Tuning a nanobody against a response regulator domain

The target is a response regulatory domain-containing protein from Alphaproteobacteria, and the sequence here may be just one domain of it.

Target sequence: MPDGQHRSVFLVEDEVMIRMMVSDMLEELGYSVAAEAGDIDEAVRLVQCTEFDIAILDVNVNGKVISPVAEAVQMRNRPFVFATGYGVQGLPEKFRDRPTLQKPFQMETLARMIETTLKGVAA

Starting nanobody: QGQLVESGGGLVQPGGSLRLSCADAGSTGRIVIIGWYRQAPGKERELVARIRAPTNIKYADFVKGRFTISRDNAKSTLYLQMNSLKPEDTAMYYCAKVVVDYEGGLRAYWGQGTRVTVSA

Here is the predicted structure of the unmutated complex.
């Protein structure tokens, strides 16, 4: 990554209050939020046209699995982490070994996971 | 069900004050964030002020010191003191919270809103 650029995040979370909370935490940590999505179709569209360094993906969006979005991010060669309330349960089988944030998470845990994932090491 | 009931809205002249209250009558988990949001006609819902547990307060830039958020934990009530009101503050004001339940799941709850109208 070029020096002088701050890292940008693509966030997918269907619940607006939770999405605002996570965006607020990201901004407090010094990340920018490149785009946000609240449903699968919107998220897939935004992945195609948004520049971002890393994605944070809720494993379940409006009762649907996150797989199409995770696959789209992977096709863009961008790193991503999942957010879940239940550990690795609910993760798509294809991505069961991906980094996972247990909700609720603290700012320090969020920051560490992002930085570790951007360096190419799963946490 | 985590019901939130707002009150205190009304019609007020520019420069006036209102105090909004939000009764939280059914929290079944630990609150991680609670706050006030507003929506003017034709606009997206936006943050006014919120408390991220335990005491981290944030105000939207447009507040500019005019509003004060506070919480009475003993009464499970959130307040928004609104001073120096302007016509552009006209909106439906919502109380909202995010809680974590016993299983670690996050739940968001919204009130039905209270209307604030600021007009000459």
């Amino acid at each position: 990554m070029p020096d002088g650029q701050h890292r940008s995040v693509f966030l997918v979370e269907d619940e607006v209050m939770i999405r605002m909370m996570v965006s607020d935490m990201l901004e407090e940590l010094g990340y920018s939020v490149a785009a946000e999505a609240g449903d699968i179709d919107e998220a897939v569209r935004l992945v195609q046209c948004t520049e971002f360094d890393i994605a944070i993906l809720d494993v379940n969006v409006n009762g649907k699995v996150i797989s199409p979005v995770a696959e789209a991010v992977q096709m863009r060669n961008r790193p991503f982490v999942f957010a879940t309330g239940y550990g690795v349960q609910g993760l798509p089988e294809k991505f069961r070994d991906r980094p996972t944030l247990q909700k609720p998470f603290q700012m320090e845990t969020l920051a560490r996971m992002i930085e570790t994932t951007l360096k190419g090491v799963a946490a | 069900q985590g019901q939130l009931v707002e009150s205190g809205g009304g019609l007020v002249q520019p420069g006036g004050s209102l105090r909004l209250s939000c009764a939280d009558a059914g929290s079944t988990g630990r609150i991680v964030i609670i706050g006030w949001y507003r929506q003017a006609p034709g606009k997206e819902r936006e943050l006014v002020a919120r408390i991220r547990a335990p005491t981290n307060i944030k105000y939207a830039d447009f507040v500019k010191g005019r509003f004060t958020i506070s919480r009475d934990n003993a009464k499970s009530t959130l307040y928004l003191q609104m001073n120096s009101l302007k016509p552009e503050d006209t909106a439906m004001y919502y109380c909202a919270k995010v809680v974590v339940d016993y299983e670690g799941g996050l739940r968001a709850y919204w009130g039905q809103g209270t209307r604030v109208t600021v007009s000459a």

The site on the target combines helical residues (Val16, Met17, Ile18, Met20, Met21, Asp24 and Glu28) with loop residues including Glu15, Lys103 and Pro104. All structures and binding outcomes here are computed, and none has been checked by experiment.

Each design makes substitutions in the template, meaning the best nanobody so far. Numbering runs sequentially along each chain and follows no antibody scheme.

Design 1. What does p.Ile33Asp do in CDR1, where the isoleucine rests against target Met17? Result: computed binding is about level, and the template stays. Aspartate keeps the contact, although nanobody Ala108 loses its own with target Met17. Position 33 apparently does not require a hydrophobic side chain.

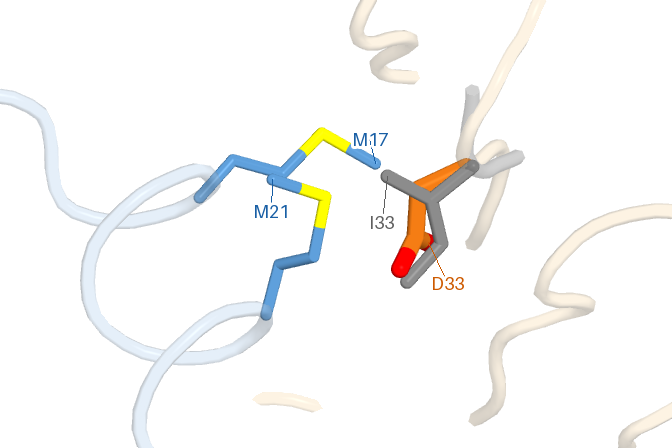
Close-up of p.Ile33Asp with target Met17 and Met21, showing the old side chain in gray, the new one in orange and target residues in blue. Only one of the repeated predictions is pictured each time, with dashes for its possible hydrogen bonds; the discussion ignores those that don't recur across predictions.

Design 2. What about p.Ile33Pro with p.Ala108Lys, when both original residues contact target Met17 and the alanine also meets target Glu15? Result: the pair ranks far worse. No reliable binding pose emerges. Proline may distort the backbone, or lysine may be too long for the alanine's space.

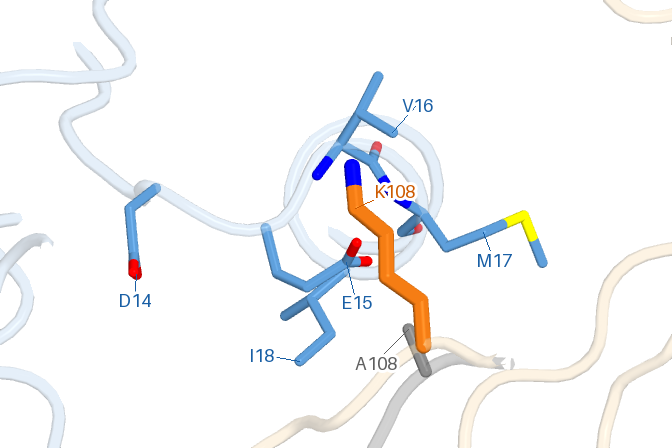
Here p.Ala108Lys is overlaid on the template's pose, beside target Glu15, Val16 and Met17.

Design 3. Nanobody Arg30 has no lasting target contact, Asn56 grazes target Glu28, and Ala96 sits against target Met17. How do p.Arg30Tyr, p.Asn56Asp and p.Ala96Ser fare? Result: computed binding goes down. The pose is uncertain. A hydroxyl beside the greasy methionine could be costly, but the three effects cannot be separated.

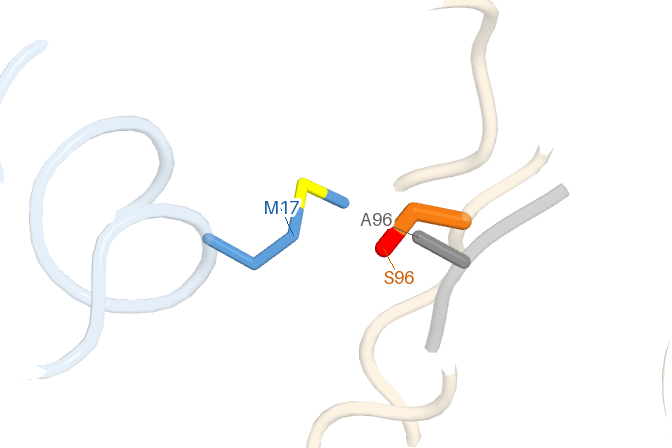
The p.Ala96Ser substitution is shown with target Met17.

Design 4. What happens when p.Ile33Trp and p.Lys58Tyr put aromatic rings in place of a contact with target Met17 and a salt bridge to target Asp24, respectively? Result: the design scores below the template. Its placement is unreliable. Tyrosine cannot supply the lysine's charge, and tryptophan may crowd the helix.

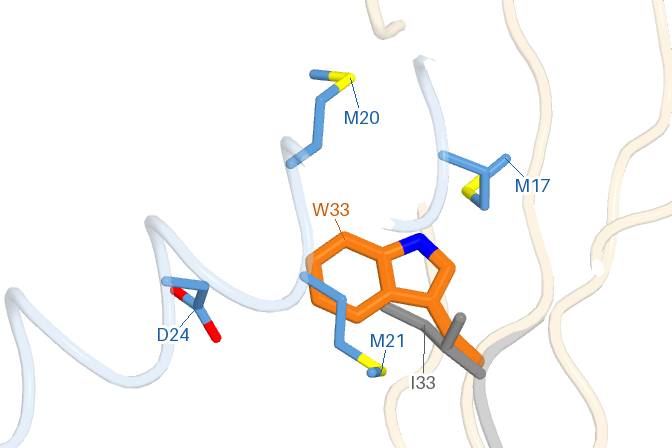
Target Met17, Met20, Met21 and Asp24 appear around p.Ile33Trp.

Design 5. In CDR3, Lys97 brushes target Met17, while Leu106 lies against target Ile18, Lys103 and Pro104. What follows from p.Lys97Phe and p.Leu106Ser? Result: computed binding drops sharply. There is no dependable pose to inspect, but a small polar serine probably cannot cover the surface that leucine does.

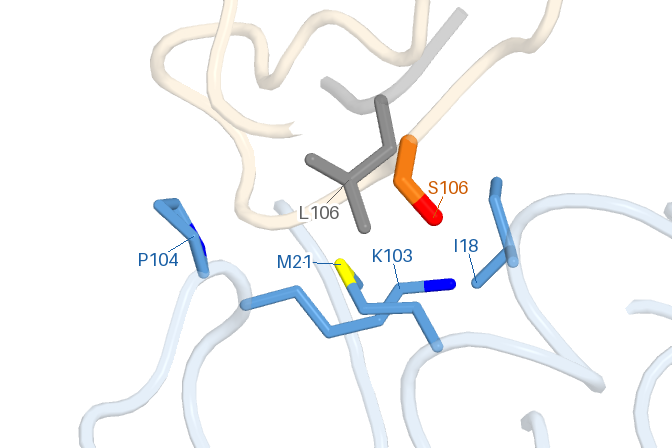
An overlay on the template's pose shows p.Leu106Ser with target Ile18, Met21, Lys103 and Pro104.

Design 6. Nanobody Arg52 forms a salt bridge with target Glu28, and Gly104 skims target Lys103 and Pro104. Where do p.Arg52Thr and p.Gly104Glu leave the design? Result: it scores far below the template. The binding geometry is unresolved. Removing a positive charge and adding a negative one plausibly suits this acidic helix poorly.

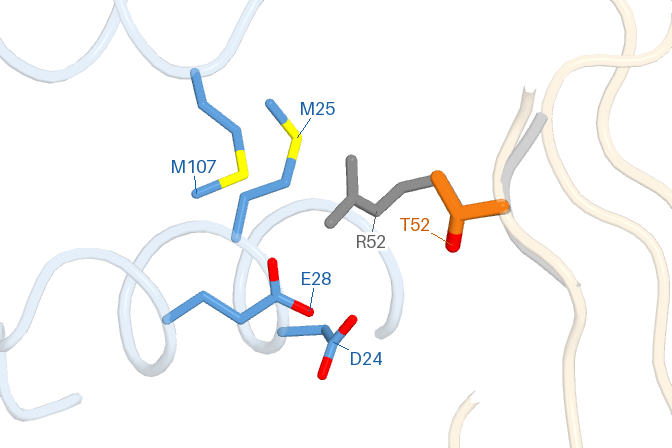
Laid onto the template's pose, p.Arg52Thr appears with target Asp24 and Glu28.

Design 7. How do p.Arg30Met, p.Ala96Asp and p.Glu103Val compare, given that only the alanine has a steady partner, target Met17? Result: the trio is computed to be strongly unfavorable. No convincing pose is found. Burying a carboxylate against methionine is a likely cause, though it is not tested alone.

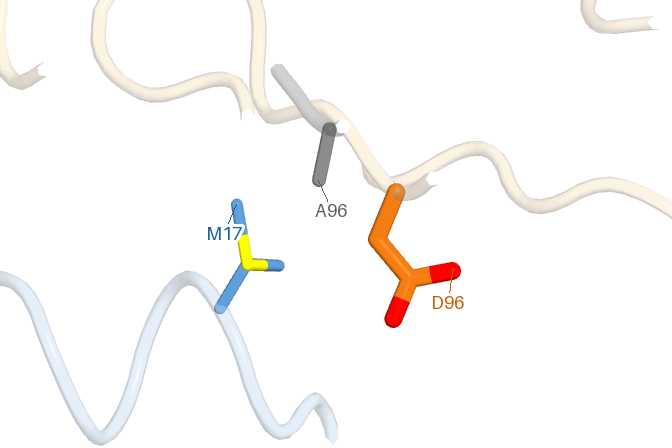
This view shows p.Ala96Asp beside target Met17.

Design 8. Gly105 in CDR3 makes no consistent contact with the target. What does p.Gly105Arg change? Result: computed binding goes up, and this becomes the template. The arginine lightly touches target Gly85, Tyr86 and Pro104, while nanobody Arg50 loses its salt bridge to target Glu28. A long side chain may extend the interface onto these loops, although such faint contacts are only a partial explanation.

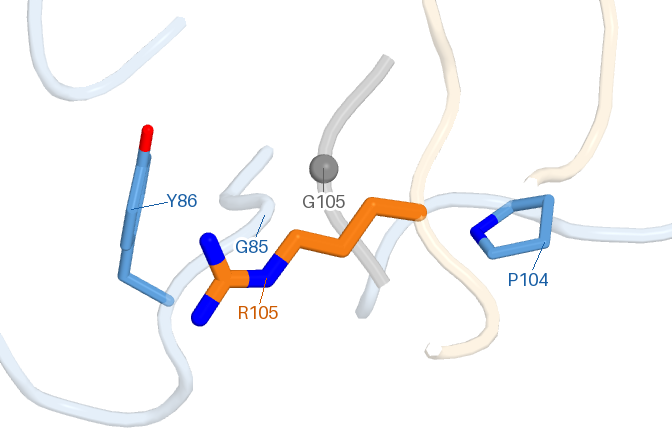
Target Gly85, Tyr86 and Pro104 are drawn with p.Gly105Arg.

Design 9. Nanobody Val32 grazes target Met21, Arg52 now pairs with target Asp24 and Glu28, and Ala96 still meets target Met17. What comes of p.Val32Trp, p.Arg52Leu and p.Ala96Lys? Result: together they are predicted to be very harmful. The nanobody cannot be placed with confidence. Lost salt bridges and extra bulk could both contribute.

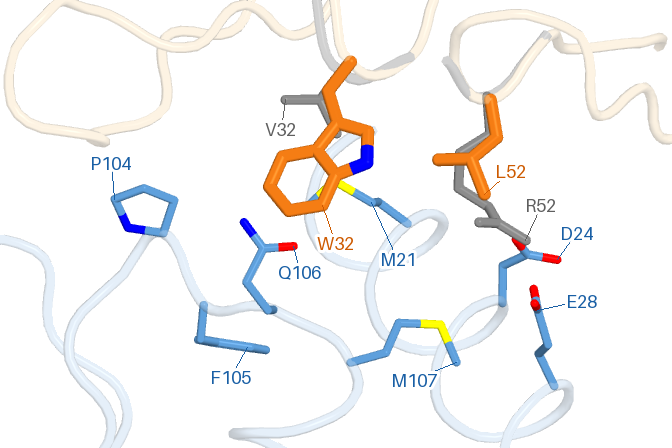
Both p.Val32Trp and p.Arg52Leu are superimposed on the template's pose, with target Met21, Asp24 and Glu28.

Design 10. Nanobody Arg50 pairs with target Asp24, Gly104 brushes target Pro104, and Leu106 covers target Ile18, Met21 and Pro104. What is the effect of p.Arg50Lys, p.Gly104Leu and p.Leu106Val? Result: the design ranks much worse. Its pose is doubtful. Lysine and valine preserve charge and hydrophobicity but shorten the reach, and the loop may need glycine's flexibility.

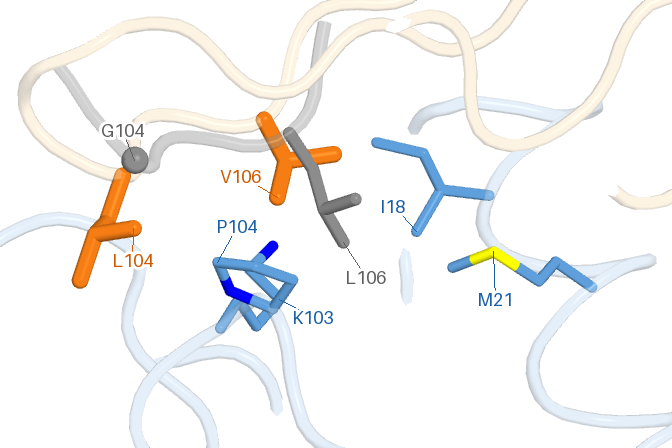
The close-up shows p.Leu106Val and p.Gly104Leu with target Ile18, Met21, Lys103 and Pro104.

Design 11. Nanobody Ile33 contacts target Met17 and Met21, Thr55 has no steady partner, and Arg105 skims target Gly85, Tyr86 and Pro104. How do p.Ile33Pro, p.Thr55Gly and p.Arg105Gln perform? Result: computed binding falls steeply. No trustworthy pose results. Proline at 33 again accompanies a large loss, which suggests a backbone problem without isolating it.

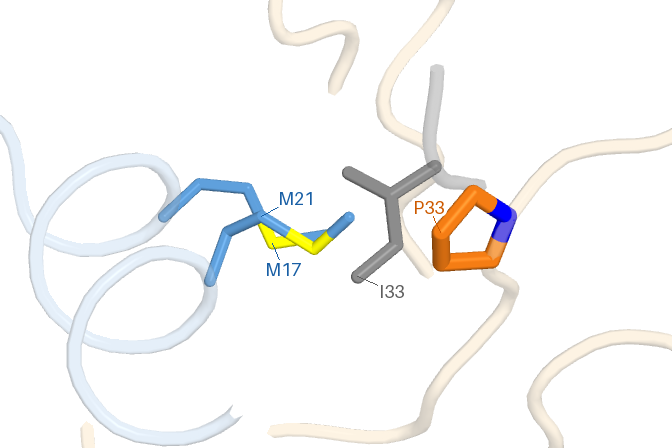
Here p.Ile33Pro is drawn with target Met17 and Met21.

Design 12. Nanobody Ile34 makes no lasting target contact, whereas Arg52 bridges to target Asp24 and Glu28. What do p.Ile34Thr and p.Arg52Gln do? Result: they score far below the template. The arrangement of the complex is uncertain. Glutamine is polar but neutral, so the charge at 52 may matter, though threonine could also disturb the nanobody's fold.

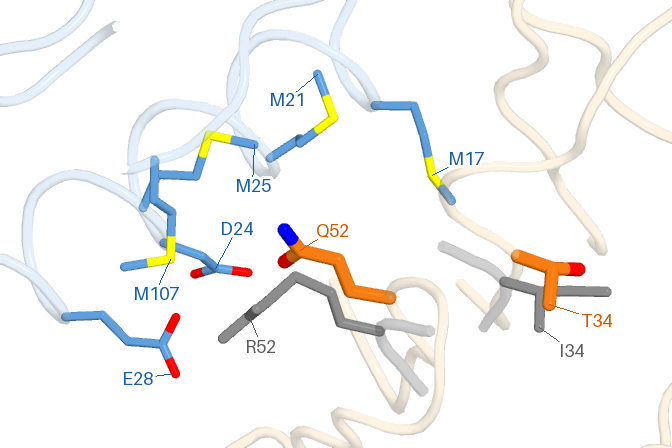
Target Met17, Met21, Asp24 and Glu28 accompany p.Arg52Gln and p.Ile34Thr.

Design 13. In CDR3, Val98 lies against target Met17, Ile18 and Met21, and Leu106 against target Ile18, Met21 and Pro104. What about p.Val98Leu with p.Leu106Tyr? Result: the pair ranks better and is carried forward. Leu98 keeps the same partners, and Tyr106 adds target Lys103 to those of its predecessor. The larger side chains probably fill the space between helix and loop more completely.

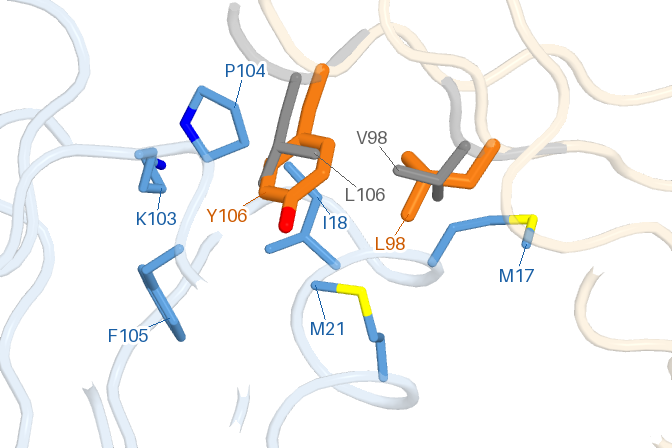
Both p.Leu106Tyr and p.Val98Leu appear with target Met17, Ile18, Met21, Lys103 and Pro104.

Design 14. What happens with p.Val32Ile, p.Pro54Gly and p.Asn56Asp, at positions that have no steady target contact in this template? Result: the combination is predicted to be helpful and becomes the template. Ile32 just reaches target Met21, Gly54 has no stable partner, and Asp56 sits near the like charge of target Glu28. These contacts do not readily explain the gain, which might come from loop shape.

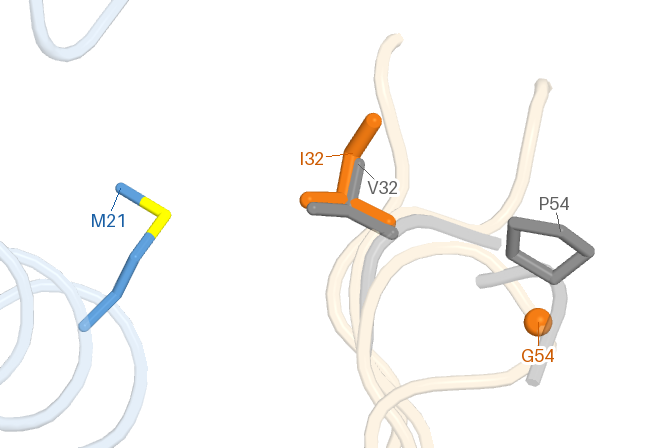
The substitutions p.Val32Ile and p.Pro54Gly are shown with target Met21.

Design 15. Nanobody Tyr106 contacts target Ile18, Met21, Lys103 and Pro104, and now hydrogen bonds to the backbone of target Phe105. What does the reversion p.Tyr106Leu do? Result: it is predicted to be harmless, ranking about the same, and the template keeps tyrosine. Leucine retains target Ile18 and Pro104. The hydrogen bond thus seems dispensable, and Leu98 may account for more of the gain in design 13.

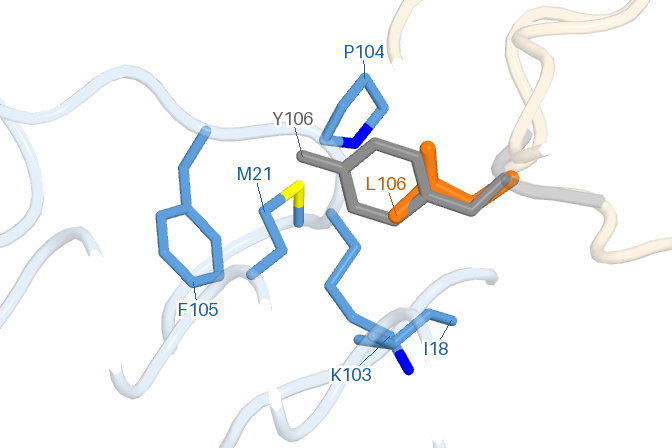
Around p.Tyr106Leu are target Ile18, Met21, Lys103, Pro104 and Phe105.

Design 16. Nanobody Leu98 nestles among target Met17, Ile18 and Met21, and Arg105 now leans on target Tyr86. How do p.Leu98Phe and p.Arg105Met fare? Result: they are computed to be highly unfavorable. No pose is well supported. A rigid ring may overfill the space at 98, and losing the arginine could add to the cost.

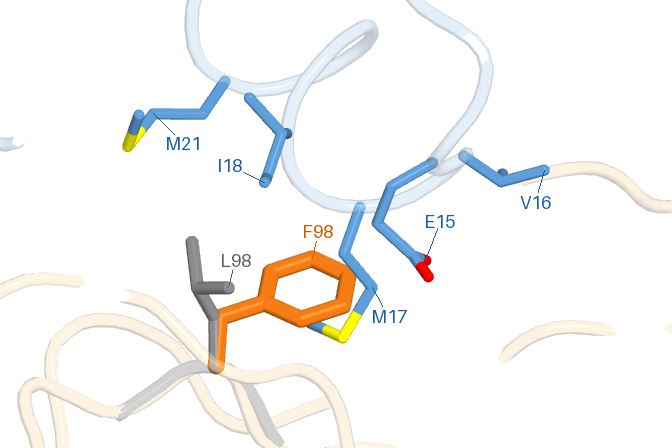
On the template's pose, p.Leu98Phe is overlaid beside target Met17, Ile18 and Met21.

Design 17. What if p.Arg105Glu alone reverses the charge of the residue resting on target Tyr86? Result: computed binding goes down. Glutamate only grazes target Gly85 and Tyr86. Arginine has now outranked both glycine and glutamate, perhaps because its long, positively charged side chain can lie against the aromatic ring.

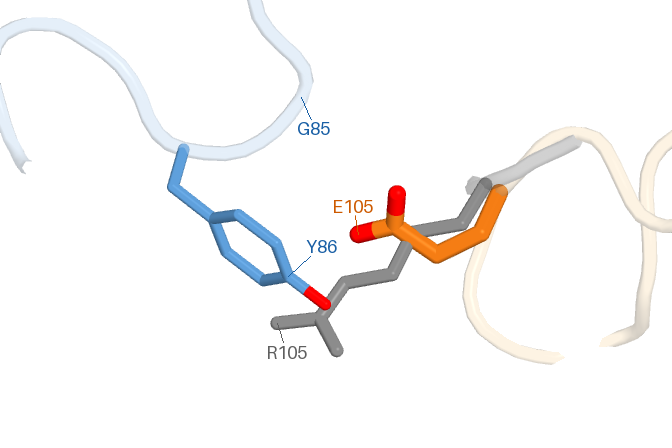
Target Gly85 and Tyr86 are shown beside p.Arg105Glu.

Design 18. Nanobody Ile33 spans target Met17 and Met21, while Lys97 makes glancing contact with target Met17. What follows from p.Ile33His and p.Lys97Leu? Result: the design ranks far worse. His33 keeps target Met21 but loses Met17, which Leu97 still only brushes. The lost packing may matter, or replacing the lysine may unsettle the base of CDR3.

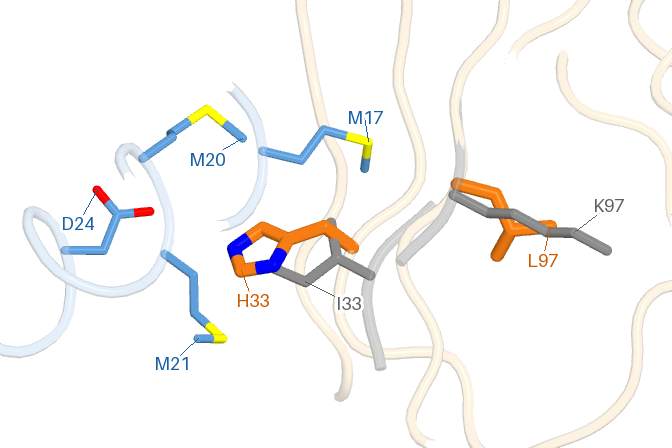
This view shows p.Ile33His and p.Lys97Leu with target Met17, Met20, Met21 and Asp24.

The best overall is design 14, which carries p.Val32Ile, p.Pro54Gly, p.Asn56Asp, p.Val98Leu, p.Gly105Arg and p.Leu106Tyr. Its computed binding is far better than that of the starting nanobody, and its interface is predicted with moderate confidence.

Final nanobody: QGQLVESGGGLVQPGGSLRLSCADAGSTGRIIIIGWYRQAPGKERELVARIRAGTDIKYADFVKGRFTISRDNAKSTLYLQMNSLKPEDTAMYYCAKLVVDYEGRYRAYWGQGTRVTVSA

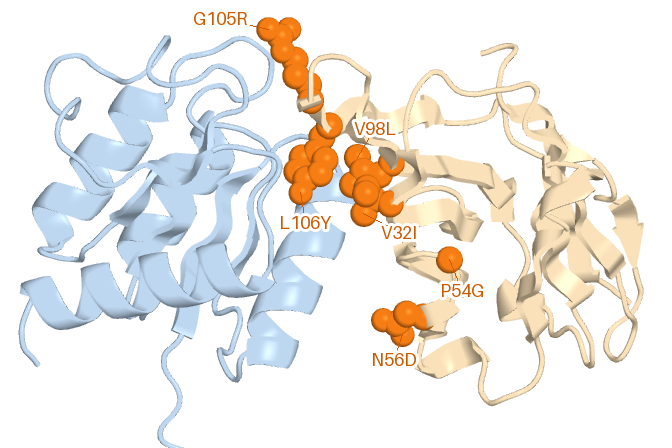
The whole final complex shows the target in pale blue and the nanobody in pale orange, with side chains that differ from the start as orange spheres.

So what does this target want? The predictions favor a close-fitting, mostly hydrophobic surface around target Met17, supplied by nanobody Ile33, Tyr37, Ala96, Leu98, Ala108 and Trp110, although position 33 also tolerates aspartate. Beside it, they favor leucine or tyrosine at nanobody position 106 to cover target Ile18 and Pro104, and arginine at 105 to reach target Tyr86. The higher-ranked designs all keep Arg50, Arg52 and Lys58 in CDR2, facing target Asp24 and Glu28.

The predictions disfavor glutamate at nanobody position 105. The other warnings are less certain because they come from combined substitutions: avoid neutral residues at 52, polar or charged ones at 96, proline or aromatic rings at 33, phenylalanine at 98, small side chains at 106, and hydrophobic replacements for Lys97.